Editing a nanobody against an archaeal DUF552 protein

The site on this target, a DUF552 domain-containing protein from a Candidatus Aenigmatarchaeota archaeon, poses a mixed chemical problem. A helix offers greasy and charged side chains close together, while the neighboring strands and loop offer backbone groups that need well-aligned hydrogen-bond partners. A binder has to suit both surfaces at once.

Target sequence: MALRDFLPRKKEEVGEEEIKVIDEERVKEEEKIKIKIEKLVKSEDVDKIIRFARQMVVIVKTQELQKKDFGYMQTLIEKLKRNCKQNKIDIVGTQDGYLILAPSFVEIARE

Starting nanobody: QVKLQQSGGGLVQPGGSLRLSCAASESIEDMHSVGWYRQAPGNQRELVATILIGGLTFYADSVKGRFTISRDNAKNTVYLQMNNLEPGDTAVYYCNLGKGPDYPSGDGYWGQGTQVTVSS

Computed backbone of the complex, before any changes:
Amino acid sequence: MALRDFLPRKKEEVGEEEIKVIDEERVKEEEKIKIKIEKLVKSEDVDKIIRFARQMVVIVKTQELQKKDFGYMQTLIEKLKRNCKQNKIDIVGTQDGYLILAPSFVEIARE
Amino acid sequence: QVKLQQSGGGLVQPGGSLRLSCAASESIEDMHSVGWYRQAPGNQRELVATILIGGLTFYADSVKGRFTISRDNAKNTVYLQMNNLEPGDTAVYYCNLGKGPDYPSGDGYWGQGTQVTVSS
């Protein structure tokens, strides 16, 4: 009876530290930040781009569509923007004709 | 109601340069589009250059490589740098701000217009 009362409680502290270390190491080793490069040419590309952009950064080339049909590009960009808002995806265009889409756990720093 | 005040423009010889400015009474940072249109006598108004969704930039084929659109969000101002001007660039130039996705690019807020004349 008396000997039990002097034993330290080990399981909670050791278990929590070991779990944290293992989880952090597994996350670092298994989850590189992914960037996907896509083209925006047709309406079906919007759905594909959104599926990727929920989980990773997507860089979208628009240069071909800009040359081919600017009005259609605006329609597809409107569809993209609406879907990004619904899915908490951040989106910005660049002067060189790319769109950058970032999932909710990634922030596009501006400036 | 956003007010747009244009400045710049004037008469220039072929090969010359001009810079147009368009100052807005409110923030332009969150506009869906900011852009420049032009209209020559007897013609329809045509898109010259636009910035979509905060950065995606488009130019009409006739001005690519010669014109540069830019903006300064801190000053709520849109610019059009026009280099190597040609007589075919003679027109009244209008700035335009599109507020949301439901506006056609030509239906937003409009500046008063600035005459650009390129003549030898």

All structures and binding outcomes here come from computation, not measurement. Residues are numbered sequentially along each chain, not by an antibody scheme.

The starting nanobody is the first working design. Its CDR2 lies against the target's strands and reaches helix residues F70, Q74 and I77, while H32 in CDR1 hydrogen-bonds to target E78 and K81.

The first variant, G55D in CDR2, scores above the start. The glycine makes a backbone hydrogen bond with target Q95; the aspartate bonds through its backbone to G93 instead and packs against T94 and Q95. Binder L52 gains target M73, though some contacts go, including the bond from binder I53 to G93. No salt bridge appears, so the benefit may lie in how the loop sits. G55D joins the working design.

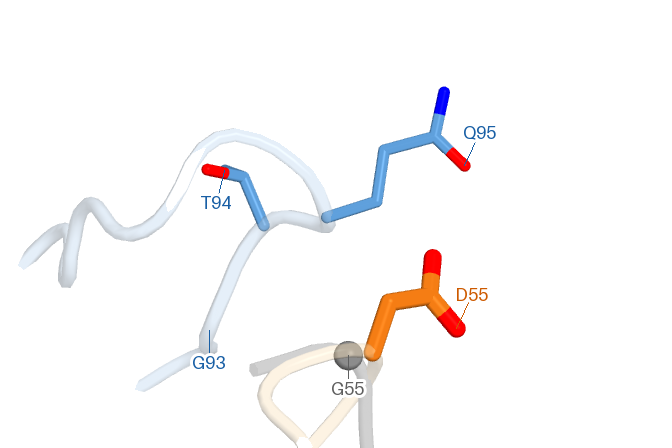
G55D beside target G93, T94 and Q95, with the old side chain in gray, the new one in orange and target residues in blue. These views use one predicted model apiece and draw its polar contacts as dashes; the description keeps to bonds found in a majority of the models.

Next door in CDR2, L56I is expected to reduce affinity sharply. The leucine nestles among target M73, G93, G97 and L99, whereas the isoleucine variant cannot be placed with confidence. The two side chains are isomers, which suggests that shape matters here beyond greasiness.

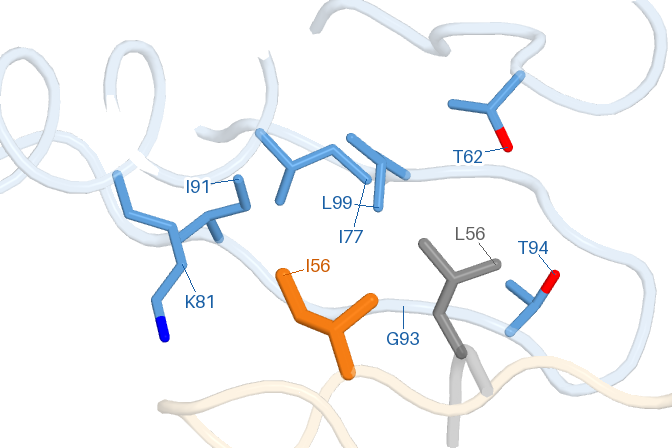
L56I with target T62, I77, G93 and L99.

F58L, also in CDR2, scores below the working design. Leucine still touches target F70 and M73, as the phenylalanine does. Binder I53 gains strand contacts, but binder T50 and L52 lose F70, and H32 stops packing against target E78. The larger ring may help seat the binder against the helix.

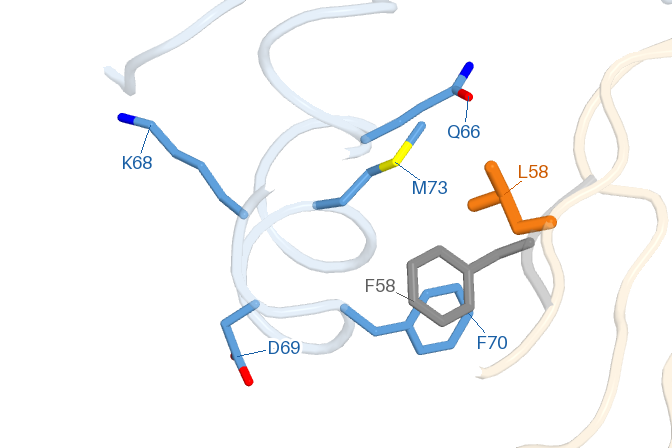
F58L with target Q66, F70 and M73.

With D55I, predicted affinity falls. The aspartate lies against target G93, T94 and Q95, and its replacement yields no dependable binding geometry. A branched, nonpolar side chain may be a poor match for this polar edge or for the bend of CDR2.

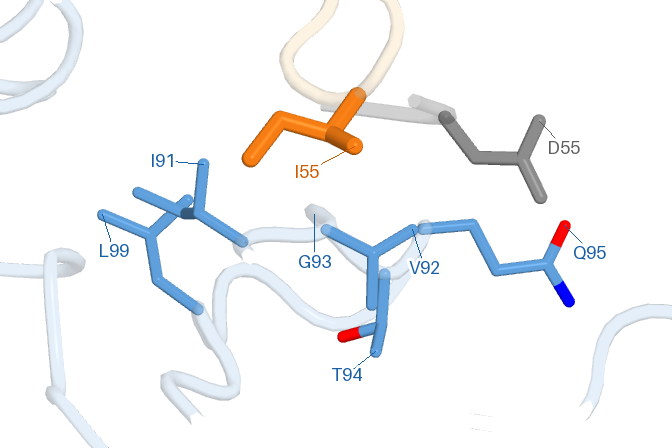
D55I laid onto the earlier design's pose, near target G93, T94 and Q95.

The pair L56V/S105T is strongly disfavored by the calculation, and its position on the target is uncertain. Valine is shorter than the leucine that reaches target M73 and L99, and it branches next to the backbone as isoleucine does. S105, in CDR3, has no steady contact to lose. Suspicion therefore falls on L56V, although the edits are not separated.

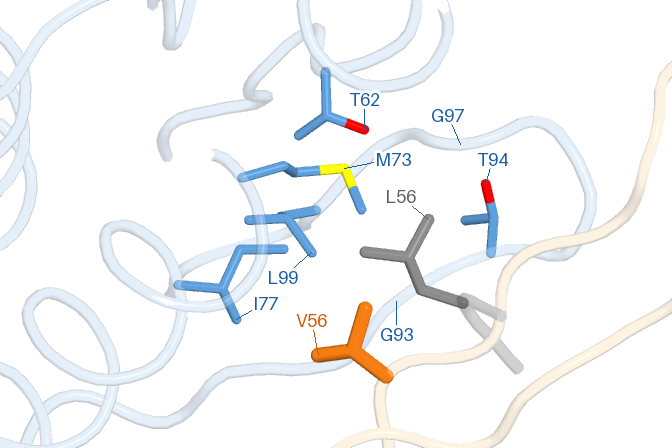
L56V with target M73, G93, G97 and L99.

L56K scores far below the working design. No reliable complex emerges to replace the leucine's contacts. Lysine has the length to reach target M73 and L99, but it would bring a charge into largely nonpolar surroundings, a likely cost.

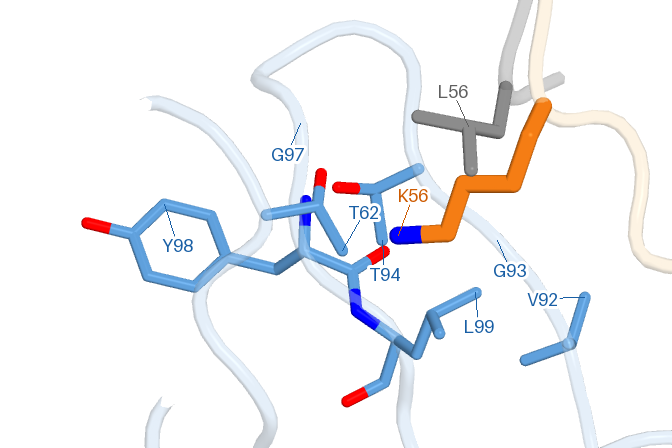
L56K laid onto the earlier design's pose, near target G93, G97 and L99.

Combining L56F/P101E lowers predicted affinity and leaves the binding arrangement unresolved. Phenylalanine stays hydrophobic, but its rigid ring may not fit the leucine's space beside target G93 and L99. P101, in CDR3, has no steady contact in the working design, yet replacing a proline could loosen that loop, so either edit may contribute.

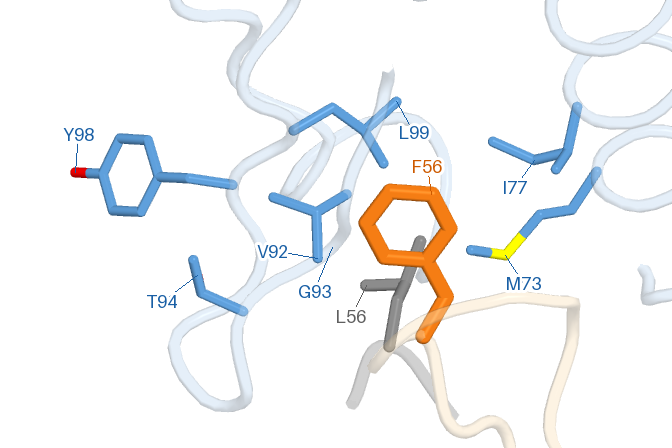
L56F laid onto the earlier design's pose, near target M73, G93 and L99.

The conservative edit D55E is disfavored. Glutamate keeps the charge and adds one methylene, but the model no longer settles on a placement against target G93, T94 and Q95. Negative charge alone is evidently not enough; aspartate's short reach may be part of its value.

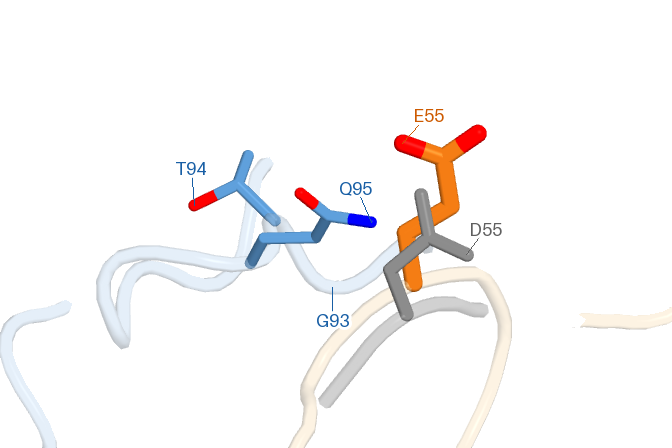
D55E with target G93, T94 and Q95.

For L52R in CDR2, predicted affinity drops steeply. The leucine packs against target F70, M73 and I77 and makes a backbone hydrogen bond to K81. The arginine variant has no trustworthy pose, plausibly because a long, charged side chain suits this greasy face of the helix poorly.

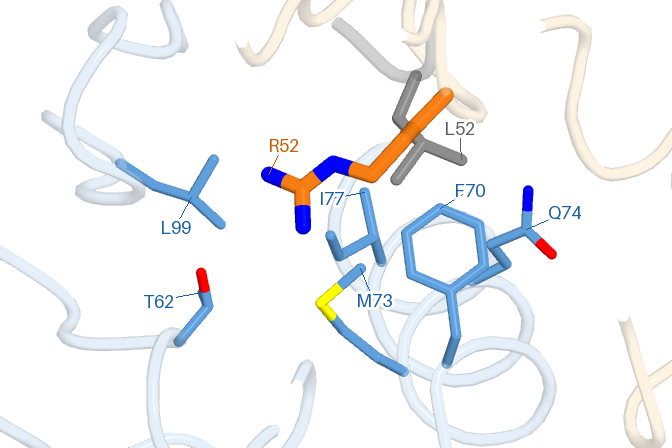
L52R with target F70, M73, Q74 and I77.

G54V, in CDR2, is expected to enhance affinity. The glycine only grazes target V92 and G93, whereas valine packs against K81 and makes a backbone hydrogen bond with G93. The whole binder shifts: I53 gains target E78, L56 gains Y98, and T57 forms a backbone bond with T94. In exchange, binder L47 and T50 leave target F70, and L52 leaves M73. Closer pairing with the target's backbone seems to outweigh those losses, and G54V is carried forward.

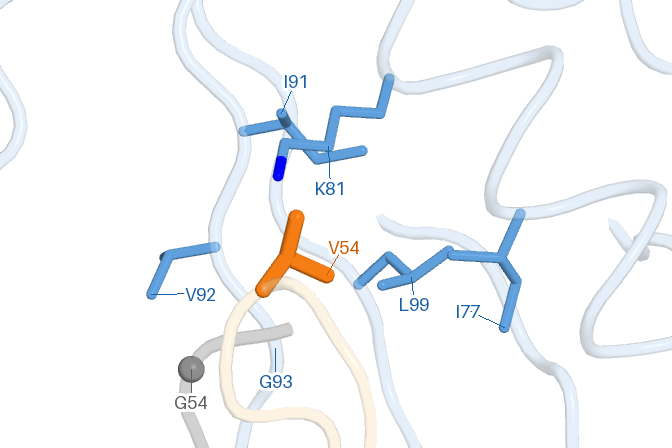
G54V with target I77, K81, V92 and G93.

On this new background, L52R/Y103T scores far below the working design. Arginine retains the leucine's packing on target F70 and Q74 and even adds a hydrogen bond to Q74. In CDR3, however, threonine loses the tyrosine's contact with F70. Binder L56 also loses target Y98, and P101 loses Q74. Since L52R fares badly alone on the earlier background, the missing aromatic ring cannot be assumed to explain the result.

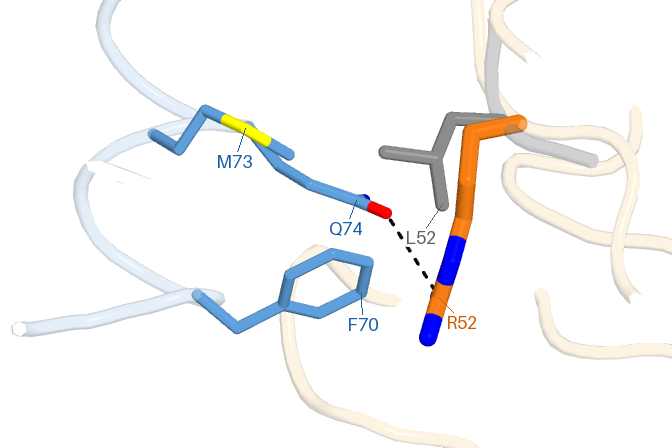
L52R with target F70, M73 and Q74.

The reversion D55G is expected to weaken binding greatly. In the shifted pose, either residue merely brushes target G93 and T94, so direct contacts do not explain the size of the effect. Farther away, binder F58 loses target G97 and P101 loses Q74. Aspartate may hold CDR2 in a useful shape that glycine, isoleucine and glutamate support less well.

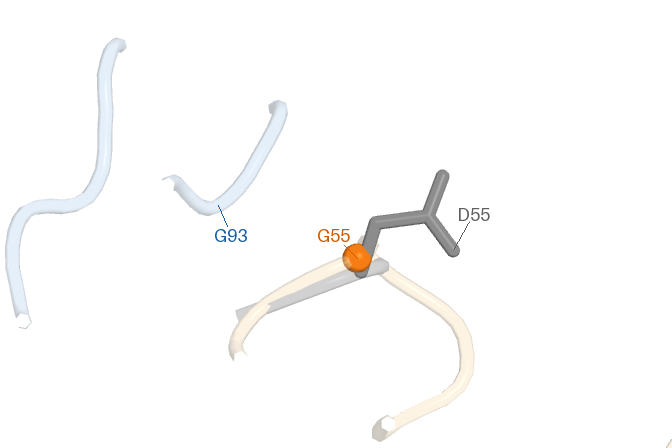
D55G beside target G93.

With T57I/P104D, predicted affinity falls. In CDR2, isoleucine keeps the threonine's backbone bond to target T94 and its packing on Q95, but loses the backbone bond to G97. Binder L56 loses target Y98, while Y103 gains G71. Position 104 in CDR3 makes no steady contact either way. Looser backbone pairing is a plausible cause, though the two edits cannot be told apart.

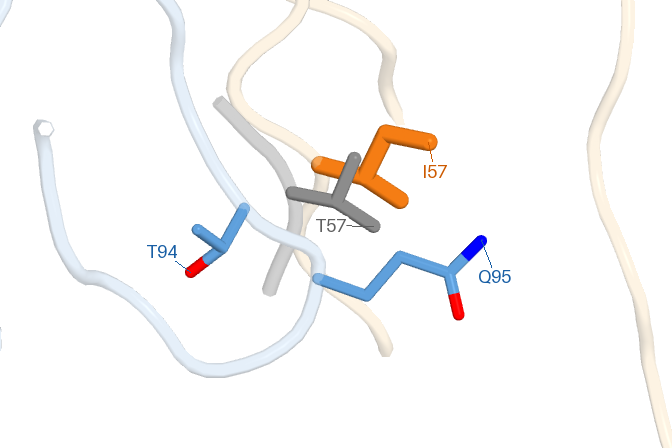
T57I with target T94 and Q95.

L56R is heavily disfavored by the calculation. The leucine now sits among target T62, G93, G97, Y98 and L99, and with arginine no convincing docked structure is found. Like the other replacements here, this fits a snug, nonpolar niche that suits leucine's particular shape.

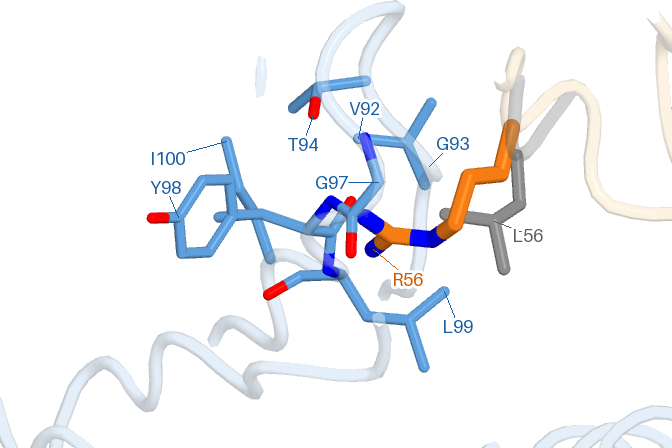
L56R laid onto the earlier design's pose, near target G93, G97, Y98 and L99.

In CDR3, D102G leaves predicted affinity about the same. The aspartate has no steady partner, while glycine makes a backbone hydrogen bond to target Q74. The added flexibility may offset that bond. The working design stays as it is.

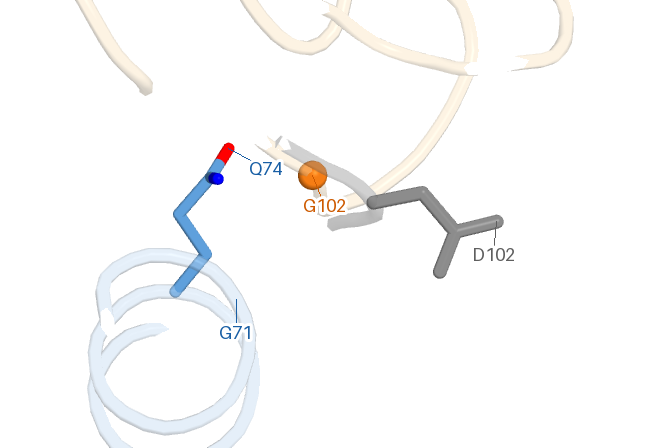
D102G with target G71 and Q74.

Taken together, H32K/D102G raises predicted affinity. In CDR1, the histidine's hydrogen bond and packing with target E78 give way to a salt bridge from lysine, which is more dependably positive. G102 again bonds to target Q74, while binder L52 loses its contact there. Because D102G alone is neutral on the same background, the gain probably comes from H32K, possibly helped by the glycine. Both edits are kept.

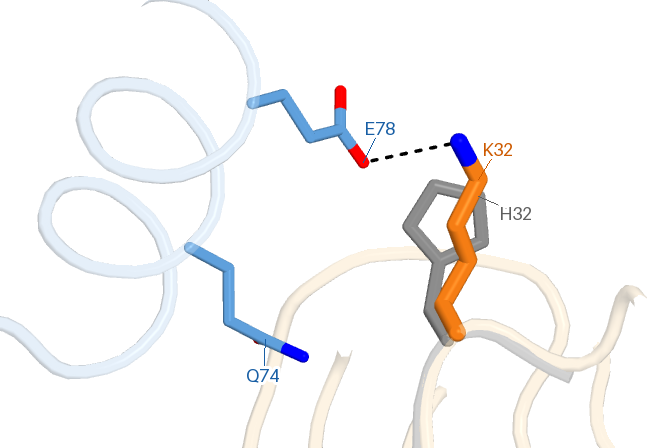
H32K with target Q74 and E78.

T57D scores far below the working design. Like isoleucine at this position, aspartate keeps the backbone bond to target T94 and the packing on Q95 but loses the bond to G97. Binder F58 also loses G97, although V54 gains target I91. Threonine may be better than either replacement at keeping the two backbones aligned.

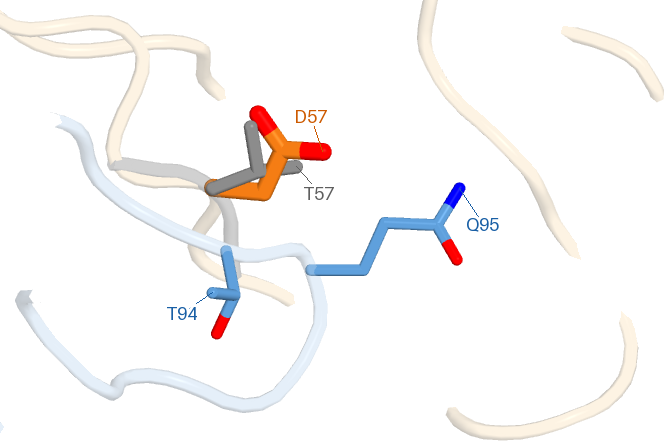
T57D with target T94 and Q95.

The best design overall carries H32K/G54V/G55D/D102G. It scores far above the start, and its modelled interface is moderately confident.

Final nanobody: QVKLQQSGGGLVQPGGSLRLSCAASESIEDMKSVGWYRQAPGNQRELVATILIVDLTFYADSVKGRFTISRDNAKNTVYLQMNNLEPGDTAVYYCNLGKGPGYPSGDGYWGQGTQVTVSS

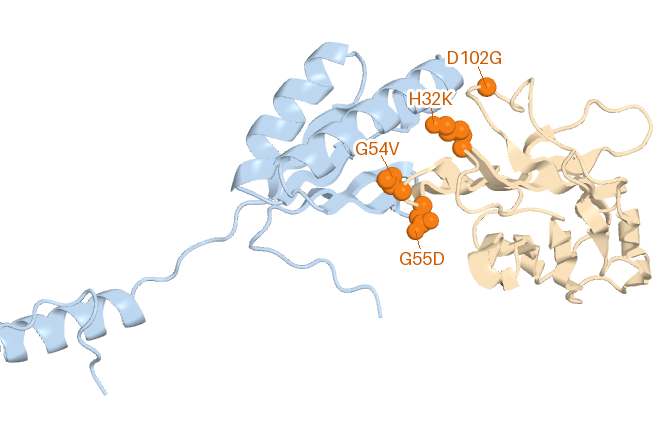
The final complex, with the target in pale blue, the binder in pale orange and side chains that differ from the start as orange spheres.

For this target, the predictions favor a binder whose CDR2 pairs with the target's backbone. Valine at 54 bonds to G93 and packs on K81, threonine at 57 bonds to T94 and G97, and leucine at 56 fills the niche beside Y98 and L99. Aspartate is preferred at 55 despite little direct contact. Against the helix, the favored design has hydrophobic L52 and I53 on target F70 and I77, an aromatic ring at 58 on M73, and a positive side chain at 32 facing E78. In CDR3, Y103 also covers target F70, while the bond from G102 to Q74 brings no clear gain alone.

The calculations argue against charge or a change of shape at binder position 56, arginine at 52, a smaller leucine at 58, aspartate at 57, and glycine, isoleucine or glutamate at 55. They favor preserving the fit of CDR2 as a whole, since an extra hydrogen bond does not by itself ensure higher predicted affinity.